The binder covers a mostly helical surface of a Panacea domain-containing protein from Staphylococcaceae. At one end lies a hydrophobic patch edged with glutamates, in the middle an exposed phenylalanine, and at the other end a cluster of aromatic side chains.

The target sequence is: MNEKLEKSYFFNEIDDLIKYLFAKYGKLSPLKLQKGLYFLFAYYGGTYGNSGKFEAEIDYKLPEFLFPAQFLAWDYGPVIEEVYYKNKNEDYDCHVNSPSTLSEINEAYFNENNTNHEVKLFIDELFDEVISTSDFSLVDRSHEDKAWKNAYGKGRNIEMPINEIVEEYLTNNVR

The starting binder, 72 residues in three helices, is: MKKSRKEKLAEFLGRNQDPKLDLAKAKKYLKEYKRAIEKGERVSDHGFMEDTEEKIEELEEKVEELEEEEEE

Modelled complex:
């Protein structure tokens, strides 16, 4: 491969991931959506992003981060503020259980190659567990992360640095 | 026996479907949020307070159903 294809993000926009989740799982509670996005971001980065920095030694390259994100430390854990307000405004509801949305996202992101399909399997597996976990257990778990604790301790609406998030997950449940 | 990735994720997230435990957690978070407001502390998540109140109503109905089944 003579061409360097470097993407910082697997999804071009976070909304593409959210549309997929609503299409596959139905309408999500505000807490389920936010905590699910957080854990997907953190686990992806810890599993595929930083550990792939020595790309010359593997057959494929994955972007460092799953999607562009600015996580803020709120009382109920990590939150992407733009998503919070868009979901409150029901901007994603038209994608609930939409087969055409599923087909569009699969074609745009997951069907391109086996490596991208592996990312789909990872998302599905993790989000199946998010769905099976109560909203407030997810909040409890997110409060244990140092990136949240550090930002929350500094004040209101403090950004959680995305590299701090991913660094903690390099040692969590990889393989 | 090796744990699958699915089992590791479930343990990590604290998977449960116990409505009584969920209700207790929901009430705890709502109480802490309301206490912060009473103290004049700034809070950032009014929408989650409303979602929490709705969830508590759902969980109370579910717990009541389970308690009626236990009495049979």
């Amino acid at each position: 491969m003579n061409e360097k294809l470097e993407k910082s993000y697997f999804f071009n926009e976070i909304d593409d991931l959210i549309k997929y989740l609503f299409a596959k799982y139905g309408k999500l509670s505000p807490l389920k959506l936010q905590k699910g996005l957080y854990f997907l971001f953190a686990y992806y980065g810890g599993t595929y992003g930083n550990s792939g920095k020595f790309e010359a030694e593997i057959d494929y390259k994955l972007p460092e981060f799953l999607f562009p994100a600015q996580f803020l430390a709120w009382d109920y854990g990590p939150v992407i503020e733009e998503v919070y307000y868009k979901n409150k405004n029901e901007d994603y509801d038209c994608h609930v259980n939409s087969p055409s949305t599923l087909s569009e996202i699969n074609e745009a992101y997951f069907n391109e190659n086996n490596t991208n399909h592996e990312v789909k399997l990872f998302i599905d597996e993790l989000f199946d567990e998010v769905i099976s976990t109560s909203d407030f257990s997810l909040v409890d778990r997110s409060h244990e992360d140092k990136a949240w604790k550090n930002a929350y301790g500094k004040g209101r609406n403090i950004e959680m640095p995305i590299n701090e998030i991913v660094e903690e997950y390099l040692t969590n449940n990889v393989r | 026996m090796k744990k699958s990735r699915k089992e590791k994720l479930a343990e990590f997230l604290g998977r449960n479907q116990d409505p009584k435990l969920d209700l207790a957690k929901a009430k705890k978070y709502l109480k802490e949020y309301k206490r912060a407001i009473e103290k004049g502390e700034r809070v950032s998540d009014h929408g989650f307070m409303e979602d929490t109140e709705e969830k508590i109503e759902e969980l109370e109905e579910k717990v009541e159903e389970l308690e009626e089944e236990e009495e049979e």

Every structure and binding effect here is predicted by computation; none is measured in a laboratory.

What happens when the first trial makes the binder mutations Y33H, G47L and F48E? The modelled interface improves, and this design becomes the current lead. In helix 2, His33 hydrogen-bonds to target Tyr76, which the tyrosine only grazed. In helix 3, Leu47 adds a side chain against target Tyr84 and Tyr85, while Glu48 stays among the aromatics but gives up the phenylalanine's contacts with target Pro30, Leu31 and Val79. The gains may outweigh that loss, though no single mutation can be credited.

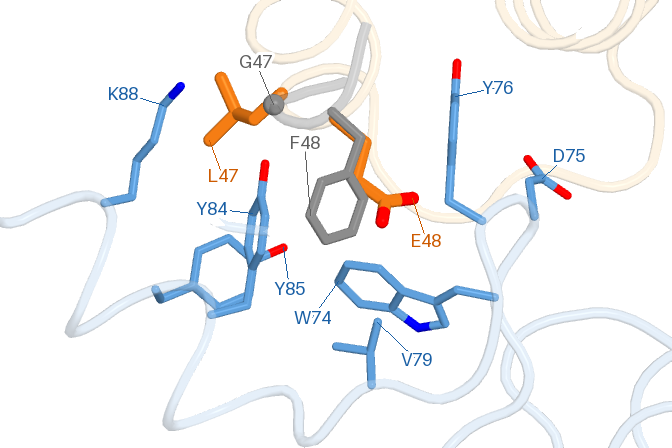
F48E and G47L near target Trp74, Tyr76, Tyr84 and Tyr85, with old side chains gray, new ones orange and target residues blue. In every panel, a dashed line is a polar contact in that particular model; a bond that most other predictions lack is treated as absent in the text.

How does the current lead take L13Y, Y29F, R42L and S44A? Its modelled interface deteriorates sharply, and the binder shifts. Leu13 in helix 1 lay against target Phe39, Val130 and Leu138; tyrosine, perhaps too bulky, reaches none of them. Phe29 lacks the hydroxyl for hydrogen bonds to target Asp140 and His143, and both loop mutations also remove hydrogen bonds.

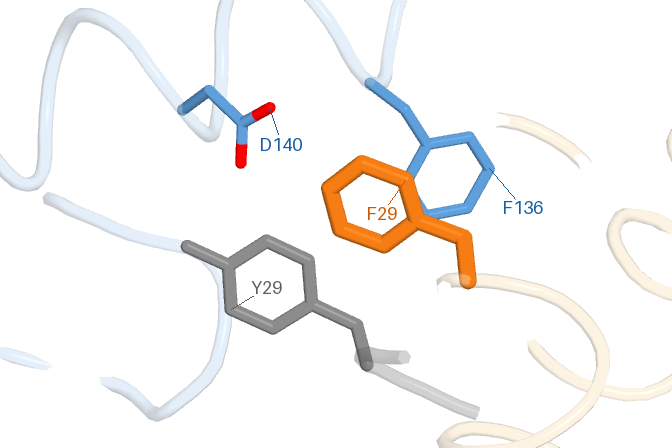
Y29F near target Phe136 and Asp140, with the old binder overlaid on the new pose.

What about K6R, R42P, D45Q and E48F? The modelled interface deteriorates. Phe48 recovers its original hydrophobic contacts and Arg6 keeps the salt bridge to target Glu129. However, Gln45 leaves target Trp74 and Tyr85, and Pro42 loses target Tyr152, so a looser binder loop may be responsible.

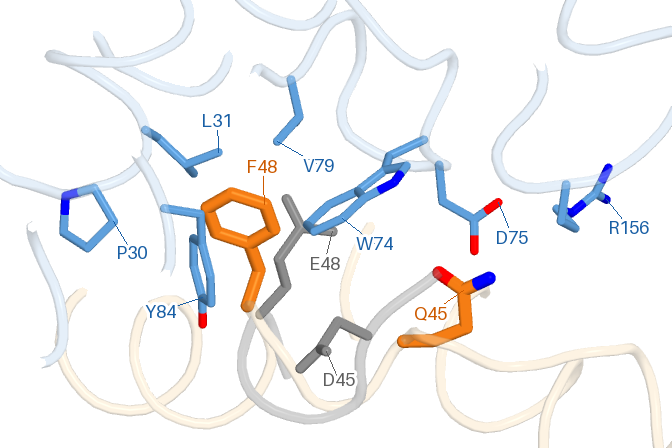
E48F and D45Q near target Pro30, Leu31, Trp74 and Tyr84.

Where do K6S, D45N and K55N take the design? To a large deterioration of the modelled interface, in a shifted pose. Replacing the binder's lysines removes salt bridges at opposite ends, to target Glu129 and Asp135, which may matter on this acidic surface. Asn45 stays on target Trp74 but hydrogen-bonds to Arg156 instead of Tyr85.

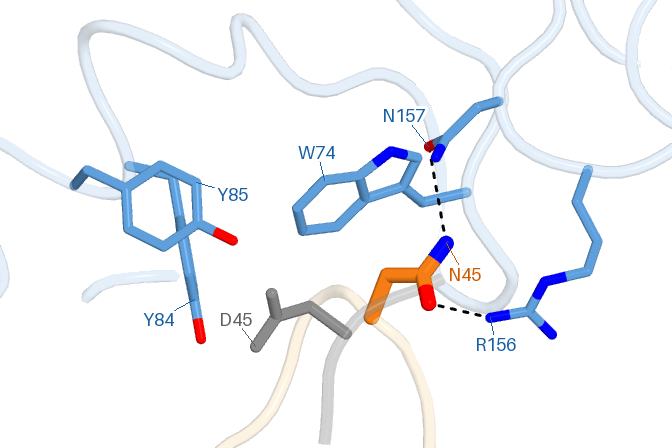
D45N near target Trp74, Tyr85 and Arg156.

What follows from L9T, Y29L and E48Q? The modelled interface deteriorates. Binder Leu9 spanned target Tyr43, Glu125, Leu126 and Glu129, whereas the smaller threonine reaches only Glu129. Leu29 retains only target Tyr76 and forms neither of the tyrosine's hydrogen bonds. Gln48 changes less, so the first two are likelier causes.

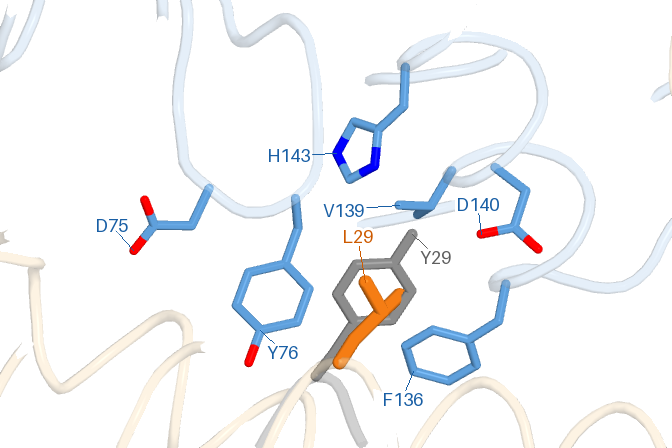
Y29L near target Tyr76, Phe136, Asp140 and His143.

Suppose we try K6N, K8V, A26W and K55M? The modelled interface deteriorates badly and the pose moves. Val8 finds target Tyr43, Trp26 adds target Ser137, and Met55 reaches target Leu31. Yet the salt bridges from binder positions 6 and 55 are gone again, and the new packing apparently cannot compensate.

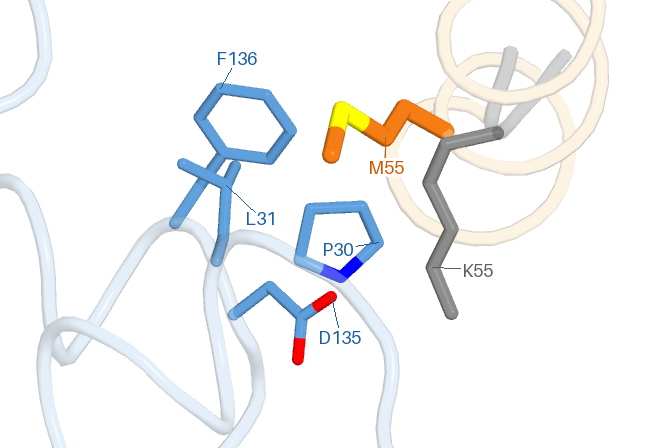
K55M near target Leu31, Asp135 and Phe136.

How do K8Q, R42P and E48Y fare? They bring a steep deterioration of the modelled interface. Tyr48 adds packing on target Pro30 and Leu31, Pro42 loses target Tyr152, and position 8 had little contact to lose. Farther off, the binder drops backbone hydrogen bonds to target Arg141 and Ser134. The local contacts hardly explain so large an effect.

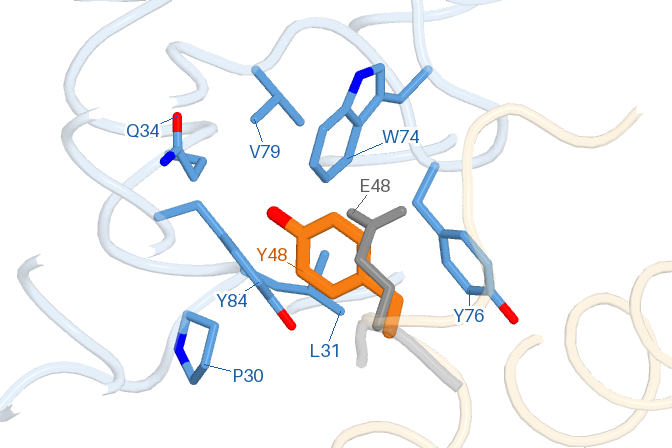
E48Y near target Pro30, Leu31, Trp74 and Tyr76.

And R42P with D45N? The modelled interface improves, and both join the current lead. Pro42 gives up target Tyr152 but rests on Arg156, while Asn45 preserves the aspartate's packing on target Trp74 and hydrogen bond to Tyr85. Proline may stiffen the loop, and asparagine removes a negative charge near target Asp75. Both appeared in earlier setbacks, so a group's outcome need not apply to each member.

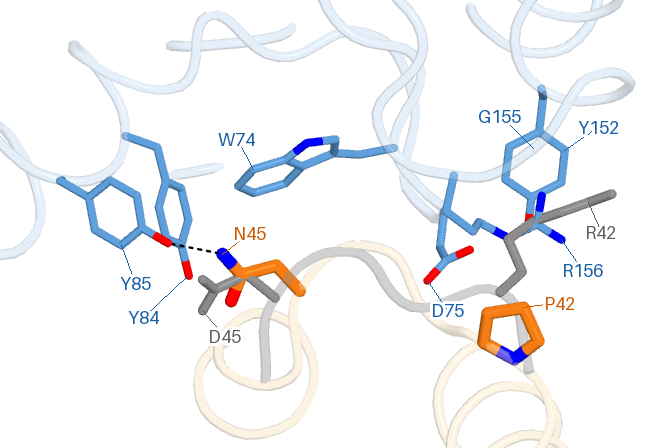
R42P and D45N near target Trp74, Tyr85, Tyr152 and Arg156.

What comes of L9V, L13V, K25V and E48D? The modelled interface deteriorates greatly as the binder moves. Val9 loses target Tyr43, and Val13 loses target Phe39, Val130 and Leu138, suggesting that valine is too short for this patch. Val25 cannot form the salt bridge to target Asp140, and Asp48 finds no lasting partner.

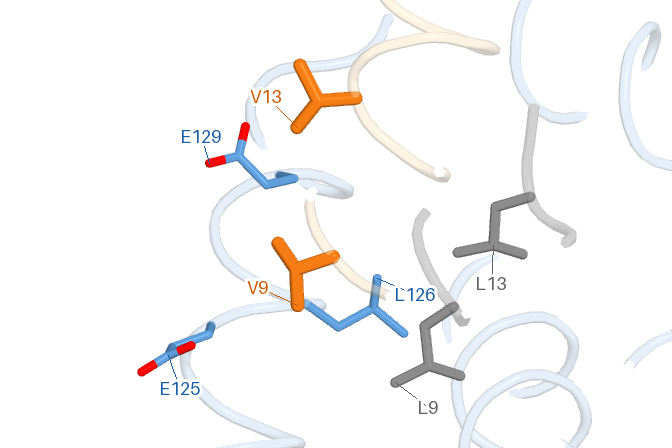
L13V and L9V near target Glu125, Leu126 and Glu129, with the old binder overlaid on the new pose.

What is the effect of F12M, K25Y, E48Y and E50W? A severe deterioration of the modelled interface. The ring of binder Phe12 sat against target Phe39, Arg141 and Tyr169; methionine, more flexible, moves to Tyr43 and Asn172, a plausible source of the loss. Tyr25 hydrogen-bonds to target Asp140, but Tyr48 touches only target Tyr76 and Trp50 makes no consistent contact.

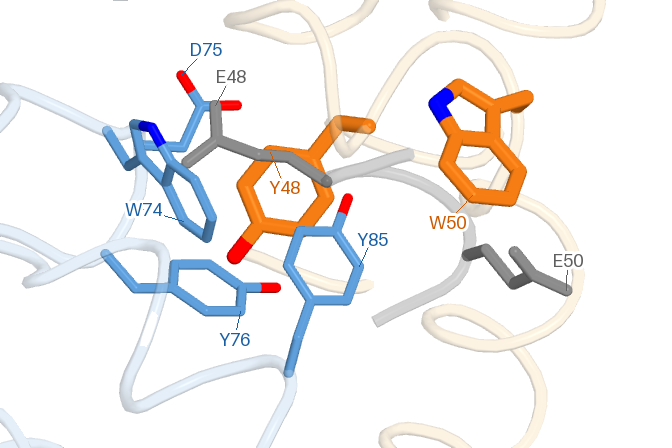
E48Y and E50W near target Trp74 and Tyr76, with the old binder overlaid on the new pose.

Where do R15K, K25L, K39S and T52A leave us? The modelled interface improves, and all four enter the current lead. In the loop after helix 1, Arg15 merely brushed target Thr133; lysine packs there, hydrogen-bonds to Ser132 and forms a salt bridge with Glu129, which may be the main gain. Leu25 and Ala52 each surrender a polar interaction but stay against target Phe136, whose ring suits nonpolar neighbours. Binder position 39 remains outside the interface.

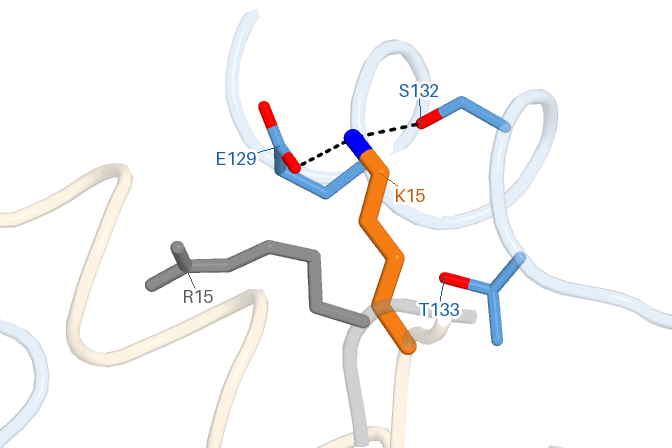
R15K near target Glu129, Ser132 and Thr133.

What do K2E and K6S do? The modelled interface is essentially unchanged, so the current lead stays. Binder position 2 has no stable contact either way, and Ser6 replaces packing on target Glu129 with a hydrogen bond. Lys15 now supplies a salt bridge to that glutamate, which may make Lys6 dispensable.

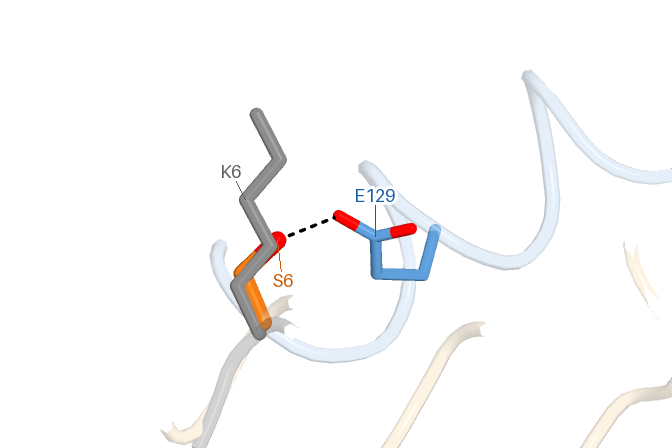
K6S beside target Glu129.

How about A10G, N16I and A36K? The modelled interface holds about level, and these are not kept. Binder positions 10 and 16 only skim the target, before and after. Lys36 gains a salt bridge to target Asp75 and a hydrogen bond to Tyr152, but binder Ser44 lets go of target Arg156, possibly cancelling the benefit.

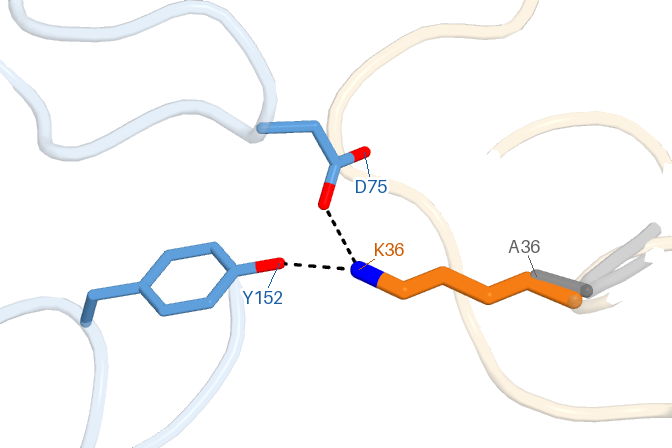
A36K near target Asp75 and Tyr152.

What happens with S44D and N45M? The modelled interface deteriorates heavily. Binder Ser44 packed on target Trp74 and hydrogen-bonded to the backbone of Asp75 and Arg156. Aspartate keeps none of this, perhaps repelled by Asp75. Met45 loses both target Trp74 and the hydrogen bond to Tyr85, so this loop seems to need small polar side chains.

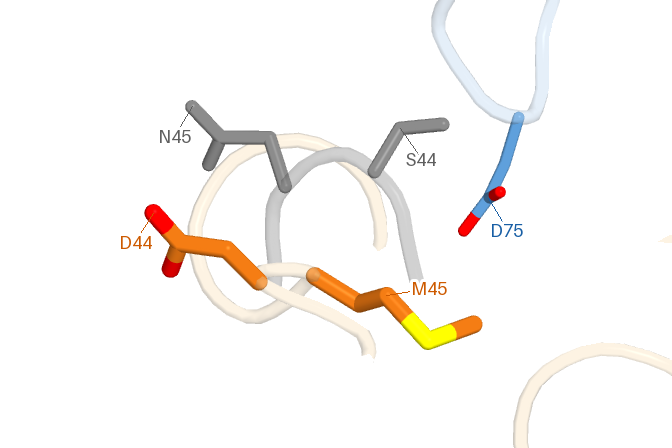
S44D and N45M near target Asp75, with the old binder overlaid on the new pose.

How does the design respond to R5A, L13V, A26N and L30N? With a far-reaching deterioration of the modelled interface and a displaced pose. Ala5 loses the salt bridge to target Glu125 and settles against Tyr43, Phe122 and Leu126. Val13 again misses target Phe39, Val130 and Leu138, and binder Phe12 is pulled off its partners. The asparagines change few contacts, pointing to helix 1 as the likely cause.

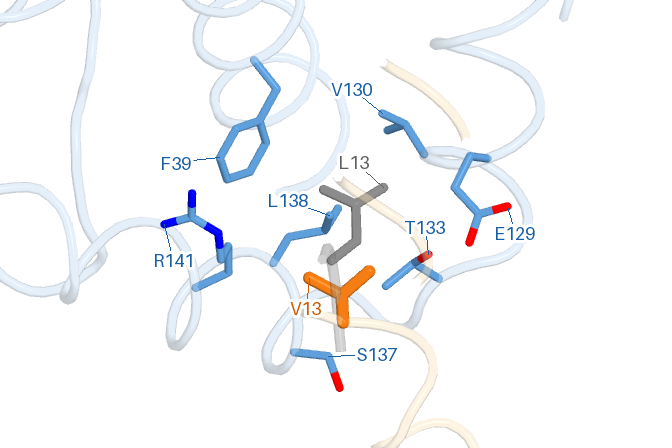
L13V near target Phe39, Val130, Thr133 and Arg141.

What do L9A, L13Q and L47P bring? The modelled interface deteriorates drastically, and the binder shifts. Small Ala9 and polar Gln13 touch only target Glu129, abandoning the hydrophobic patch. Pro47 still contacts target Tyr84, although proline may disturb the start of helix 3.

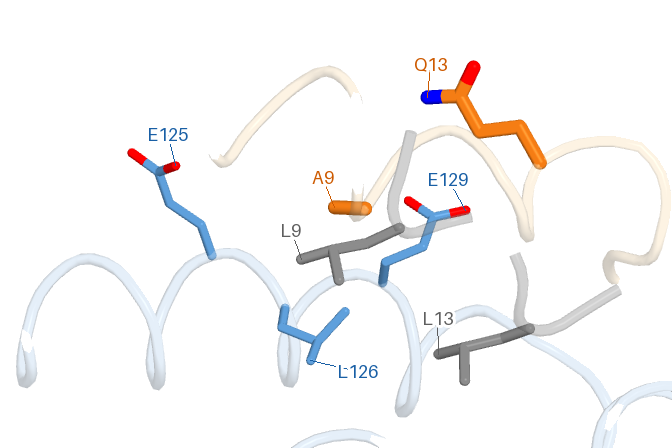
L13Q and L9A near target Glu125, Leu126 and Glu129, with the old binder overlaid on the new pose.

The best design overall is the current lead, carrying Y33H, G47L, F48E, R42P, D45N, R15K, K25L, K39S and T52A. Its modelled interface is greatly improved over the start and is predicted with confidence.

Its sequence is: MKKSRKEKLAEFLGKNQDPKLDLALAKKYLKEHKRAIESGEPVSNHLEMEDAEEKIEELEEKVEELEEEEEE

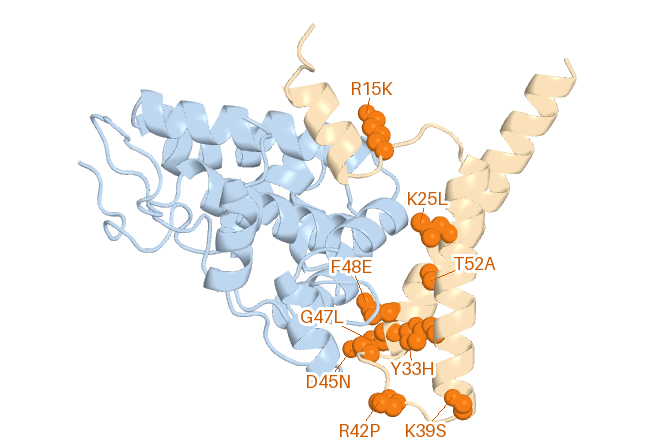
The final complex, with the target pale blue, the binder pale orange and side chains that differ from the start as orange spheres.

So what does this target want? With the caution that mutations were always tested in groups, the predictions favor a hydrophobic face on binder helix 1: Leu9, Phe12 and Leu13 against target Phe39, Tyr43, Leu126, Val130 and Leu138. Around it they favor positive charges, with binder Arg5, Lys15 and Lys55 meeting target Glu125, Glu129 and Asp135.

In the middle, they favor nonpolar side chains at binder positions 25, 26 and 52 around target Phe136, Tyr29 hydrogen-bonding to target Asp140 and His143, and His33 to target Tyr76. At the aromatic cluster, they favor a binder loop with Pro42 and the small, polar Ser44 and Asn45, followed by Leu47 on target Tyr84 and Glu48 on target Trp74 and Tyr76.

The predictions argue against replacing the three hydrophobic anchors of helix 1, removing the hydroxyl of binder Tyr29, or putting an acid at position 44 or a long side chain at 45. Nor do they favor bulk for its own sake: every trial that puts an aromatic ring back at position 48 yields a poorer modelled interface.